Interviewer: How does a binder cover greasy side chains while satisfying an exposed strand and the charges nearby? That is the problem this site on a galactokinase family protein from Bacilli poses for a 71-residue minibinder.

The target is: MTQHLTTEALRKDFLAVFGQEADQTFFSPGRINLIGEHTDYNGGHVFPAAISLGTYGAARKRDDQVLRFYSANFEDKGIIEVPLADLKFEKEHSWTNYPKGVLQFLQEAGHVIDKGFDFYVYGNIPNGAGLSSSASLELLTGVVAEHLFDLKLDRLDLVKIGKQTENNF

The starting binder is: ETDYEKAQKIVERLAKQLNALEVELMQDEDGNIAAELILKKKTTDVEDSDNVAVIYEDKKGRPVLFIAFNL

Here is the predicted structure of the unmutated complex.
């Protein structure tokens, strides 16, 4: 059964995995209809969602140059550590290639990302029990990086970086 | 109807539903469209999710809904 994550629960899980408190939490909503006056099925009845479906993220800036990625969707992979100097696509790094790509293109665009961070990700979309979409993870990563490193991104740069990662990484 | 006009209708609806304090809708010359809504309170209740969005707190502690259209 999919359950609504609270900010408190997300921060607790982050602490359990990484051993330090998250700096901030983030949420990318999935494709759902949360407002239910509309009548396309169930004979005109709409069941309001009690559960926020999407991709939850929590992050903490590190003092070194190591990225640490963890997803509750892929517990068996544990923490995946990636040196900041080595943001190349690697099949063995699985789902973390999406955030790696975002970070690489941000650096190529001239943004200063000079430390690593811990990144906890959990998607609760019912089918597949995985991350909701690569686009959601890419946009989340862009917002996380902007926040942690005080980047001065044009709002549309977030969209462009996501498209670059989707198309070219 | 243009993609910007479609996005504008979505943003206007969300701004009303969420009682947004500030709203900005943007487009560049390549046709990329994004919106930023400053909210009174953090929420996960978003009616239309055909687009990619993120909800977070900005550096001033304000809840933000950022929407990327056609990502």
């Amino acid at each position: 059964m999919t359950q609504h994550l609270t900010t408190e629960a997300l921060r607790k899980d982050f602490l359990a995995v990484f051993g330090q408190e998250a700096d901030q939490t983030f949420f990318s909503p999935g494709r759902i209809n949360l407002i239910g006056e509309h009548t396309d099925y169930n004979g005109g009845h709409v069941f309001p969602a009690a559960i926020s479906l999407g991709t939850y993220g929590a992050a903490r800036k590190r003092d070194d140059q190591v990225l640490r990625f963890y997803s509750a969707n892929f517990e068996d992979k544990g923490i995946i550590e990636v040196p900041l100097a080595d943001l190349k696509f690697e099949k063995e790094h699985s789902w973390t290639n999406y955030p790696k790509g975002v970070l690489q293109f941000l650096q190529e665009a001239g943004h200063v990302i000079d430390k690593g961070f811990d990144f906890y990700v959990y998607g609760n979309i019912p089918n597949g029990a995985g991350l909701s979409s690569s686009a959601s993870l890419e946009l989340l990563t862009g917002v996380v990086a902007e926040h942690l490193f005080d980047l001065k991104l044009d709002r549309l740069d977030l969209v462009k970086i996501g498209k670059q990662t989707e198309n070219n990484f | 109807e243009t993609d910007y006009e479609k996005a504008q209708k979505i943003v206007e609806r969300l701004a009303k539903q969420l009682n947004a304090l500030e709203v900005e809708l943007m487009q560049d010359e390549d046709g990329n469209i994004a919106a930023e809504l400053i909210l009174k309170k953090k929420t996960t209740d978003v009616e239309d999710s055909d687009n990619v969005a993120v909800i977070y707190e900005d550096k001033k502690g304000r809840p933000v809904l950022f929407i990327a259209f056609n990502l």

Designer: All structures and binding outcomes here are computed, not measured. Each candidate is compared with the parent sequence, the best design so far.

Interviewer: How does S49P compare with the parent sequence in affinity?

Designer: It is predicted to match closely. The loop serine grazes target R31 and I32, and proline grazes only I32, so little seems at stake. Serine stays.

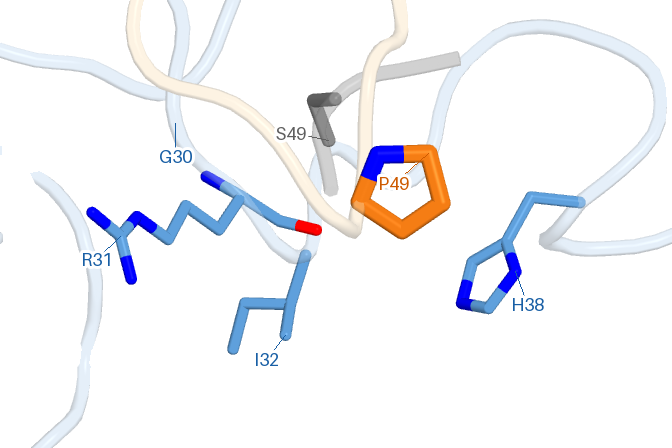
S49P is shown with target G30, R31, I32 and H38, with the old side chain gray, the new one orange and target residues blue. Throughout, dashed lines are the polar contacts of just the one model drawn; the text goes by what most predictions agree on, which may be fewer bonds.

Interviewer: What does Q27Y+I55Y do to binding?

Designer: It greatly impairs predicted binding. Binder position 27 remains peripheral. Y55 keeps the backbone hydrogen bond to target F27 but rests against F27 instead of P29. Losing the proline contact may matter, though neither substitution is tested alone.

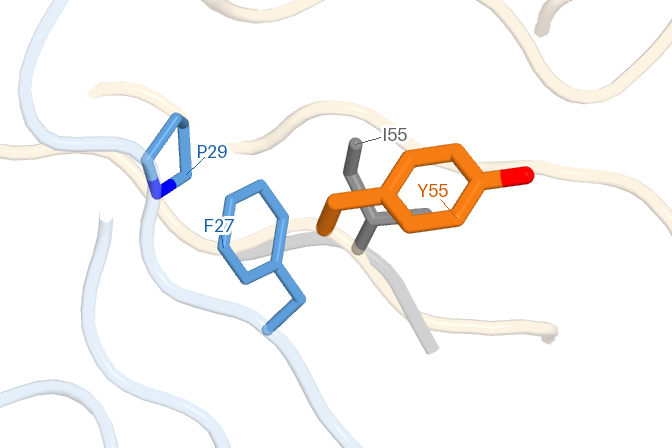
I55Y is shown with target F27 and P29.

Interviewer: Does E47I damage the interface?

Designer: No, predicted binding holds. This loop position trades target I35 for P29 and I32, apparently an even exchange, so glutamate stays.

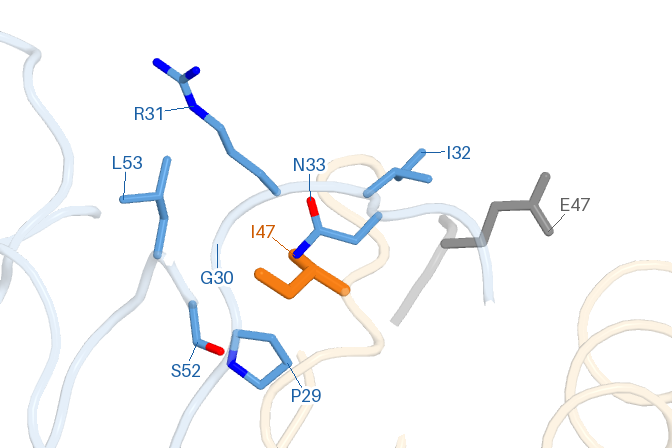
E47I is shown near target P29 and I32, with the old binder laid onto the new pose.

Interviewer: How does Y56L+E57D compare with the parent sequence?

Designer: It is predicted to fall far short. In the binder's third strand, Y56 lies against target F26 and V143, while E57 makes a backbone hydrogen bond to target Q24. The candidate cannot be placed reliably, so blaming the lost ring is only an inference.

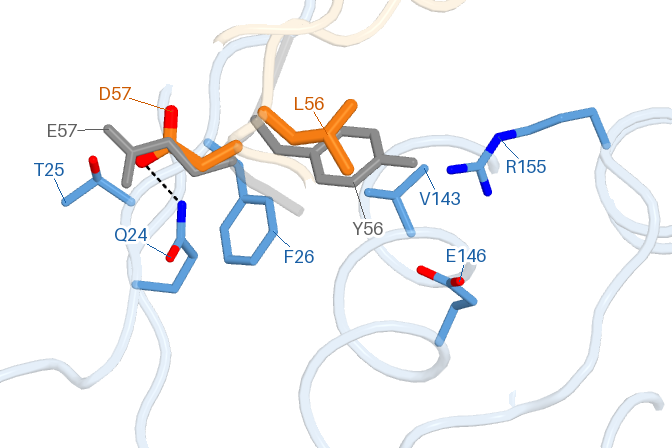
Y56L+E57D is shown with target Q24, F26 and V143.

Interviewer: Explain what V52I does to binding.

Designer: It weakens predicted binding. Both side chains reach from the third strand to target helix residues A135, S136 and L139. The unchanged contacts don't explain the loss, though the extra carbon may crowd a snug space.

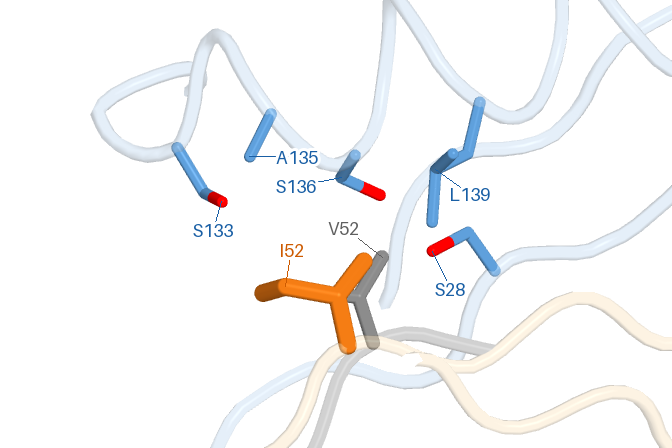
V52I is shown with target A135, S136 and L139.

Interviewer: Does V52T+F66G harm the interface?

Designer: Yes, binding is expected to suffer badly, and no dependable arrangement emerges. Threonine adds polarity where valine meets the helix. Glycine removes the fourth-strand ring that covers target L139, R155 and L158. Either could be responsible.

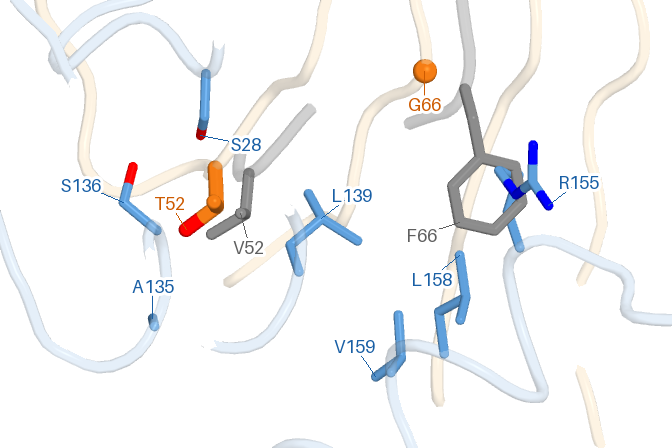
V52T+F66G is shown with target A135, L139, R155 and L158.

Interviewer: How does D50V compare in affinity?

Designer: It is predicted to be about level. The loop aspartate only brushes target R31, and valine finds no lasting partner, suggesting little to lose. The parent sequence stays.

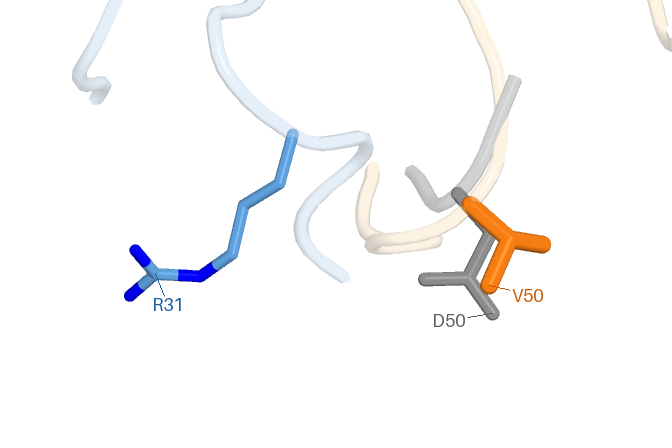
D50V is shown with target R31.

Interviewer: What does A53I do to binding?

Designer: It enhances predicted binding and joins the parent sequence. Like alanine, isoleucine makes a backbone hydrogen bond to target S28 and touches P29. Its branched side chain favors strands and may fill the space better. Elsewhere, binder A34 gains target R155 and L156, and binder F66 gains target V143, while salt bridges to target K160 and R155 disappear.

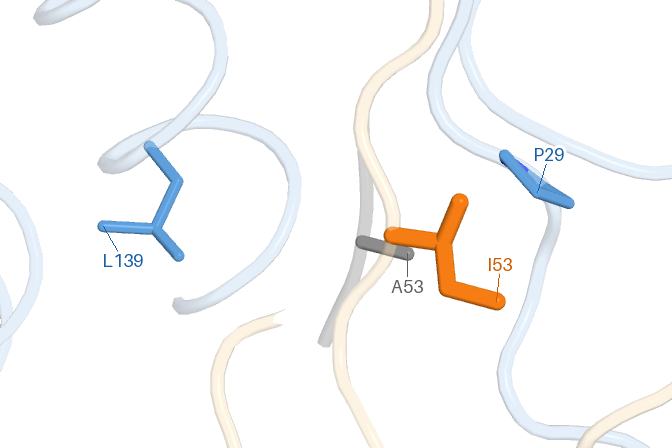
A53I is shown with target P29 and L139.

Interviewer: Does D28S+A68Q damage the interface?

Designer: Yes, predicted binding suffers greatly. Binder position 28 remains marginal, while Q68 presses against target V159, which alanine only skims. The new packing by binder A34 and F66 is lost. Glutamine may wedge the surfaces apart, but its effect is not isolated.

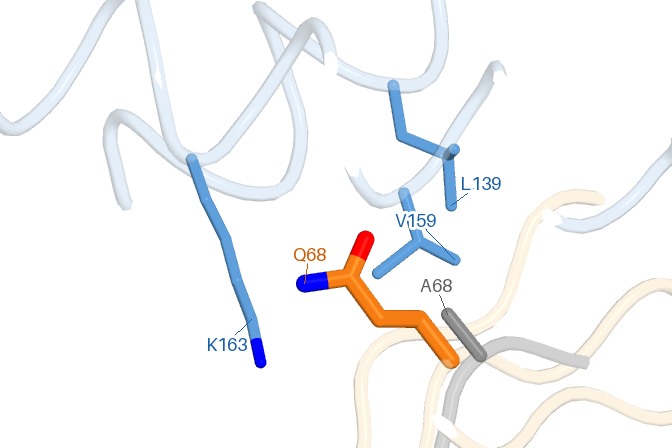
A68Q is shown with target L139, V159 and K163.

Interviewer: How does D28K+F66M compare with the parent sequence?

Designer: Its computed affinity falls far short. Binder K28 gains salt bridges to target D154 and D157, but M66 loses the ring's contacts with target V143 and V159. Reduced hydrophobic coverage may outweigh the added charge pairs, although either substitution could contribute.

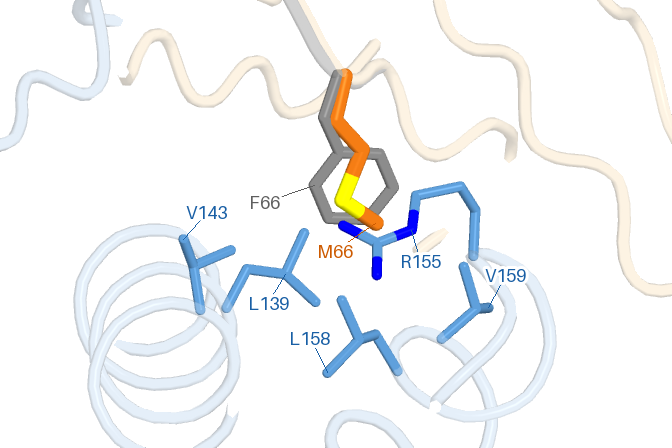
F66M is shown with target L139, V143, R155, L158 and V159.

Interviewer: Explain what D50Q does to binding.

Designer: It leaves predicted binding essentially unchanged. Aspartate has no stable contact in this parent sequence, while glutamine gains a backbone hydrogen bond to target R31. That may merely replace a bond to water, and the substitution is not kept.

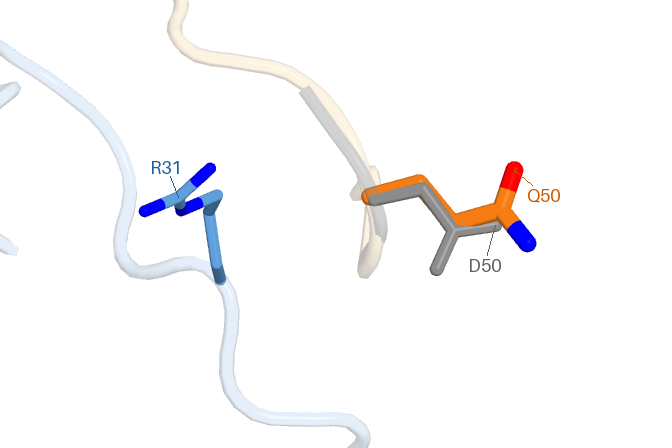
D50Q is shown with target R31.

Interviewer: Does F66Y hurt the interface?

Designer: Yes, binding is expected to suffer severely. Tyrosine hydrogen-bonds to the backbone of target R155 but loses L139, V143 and V159. Since only a hydroxyl is added, the inference is that accommodating it pulls the ring from its hydrophobic seat.

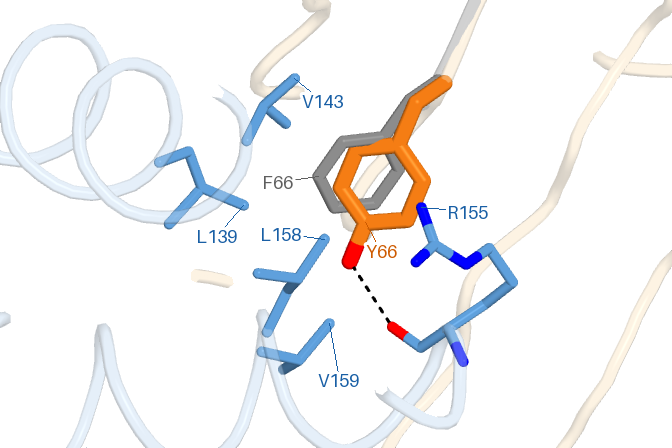
F66Y is shown with target L139, V143, R155, L158 and V159.

Interviewer: How does V52D compare in affinity?

Designer: It is predicted to fall far below the parent sequence. Aspartate forms a salt bridge with target R31 but gives up A135, S136 and L139. Burying a charge is costly, which probably makes it a poor fit for valine's place.

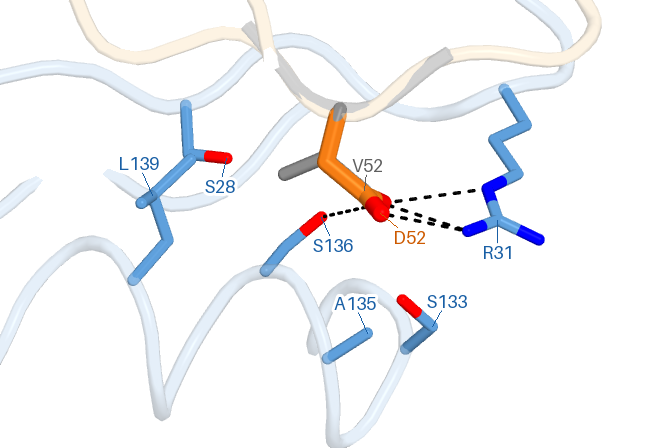
V52D is shown with target R31, A135, S136 and L139.

Interviewer: What does D28Y+V54F do to binding?

Designer: It sharply impairs predicted binding, leaving no trustworthy model of the complex. Binder D28 is peripheral, whereas V54 sits against target L139, L140 and V143. Phenylalanine may overfill that space, though the pair prevents a firm assignment.

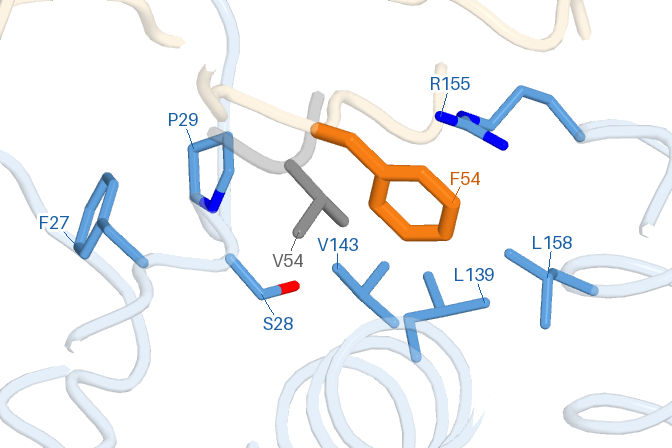
V54F is shown with target F27, L139 and V143.

Interviewer: Does E47N+I55L damage the interface?

Designer: No, it is predicted to benefit binding, and both substitutions are carried forward. Binder N47 leaves target I35 and only skims P29 and G30. Binder L55 keeps the backbone pairing with target F27 and now packs against both F27 and P29. Binder D50 and V52 also gain contacts with target R31. Leucine's broader coverage is a plausible reason, but neither substitution can take sole credit.

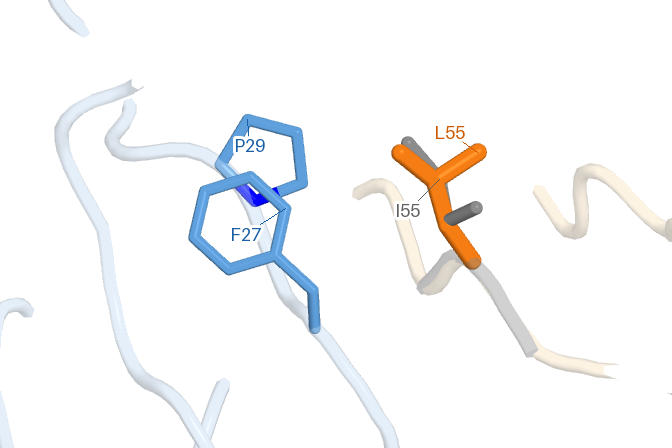
I55L is shown with target F27 and P29.

Interviewer: How does K59W compare with the parent sequence?

Designer: It falls short in predicted affinity. The loop lysine forms a salt bridge with target D150, while tryptophan settles on nothing. Bulk apparently cannot replace that charge pair.

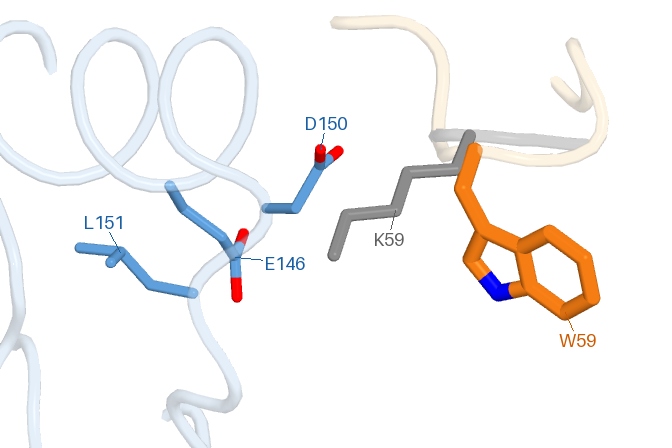
K59W is shown with target E146, D150 and L151.

Interviewer: Which design comes out best overall?

Designer: The one carrying E47N+A53I+I55L, which has a confidently modelled interface and is predicted to bind better than the start.

Its sequence is: ETDYEKAQKIVERLAKQLNALEVELMQDEDGNIAAELILKKKTTDVNDSDNVIVLYEDKKGRPVLFIAFNL

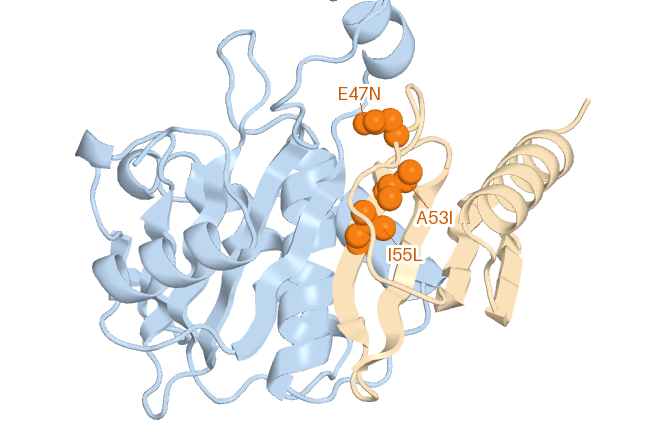
The final complex shows the target in pale blue and the binder in pale orange, with the E47N+A53I+I55L side chains as orange spheres.

Interviewer: What does this target want from a binder?

Designer: The predictions favor a strand whose backbone bonds to target Q24, F27 and S28, with closely fitted hydrophobic side chains. On the binder, that means isoleucine at 53 and probably leucine at 55 over target P29, and valine at 52 and phenylalanine at 66 against the helices. Paired substitutions also suggest keeping 54 small and 56 aromatic. At the rim, binder K59 supplies a positive partner for target D150, while loop positions 47, 49 and 50 tolerate the changes tried.

The predictions disfavor extra bulk or charge at binder position 52, a hydroxyl on the ring at 66, and trading fitted hydrophobic contacts for a new hydrogen bond or salt bridge.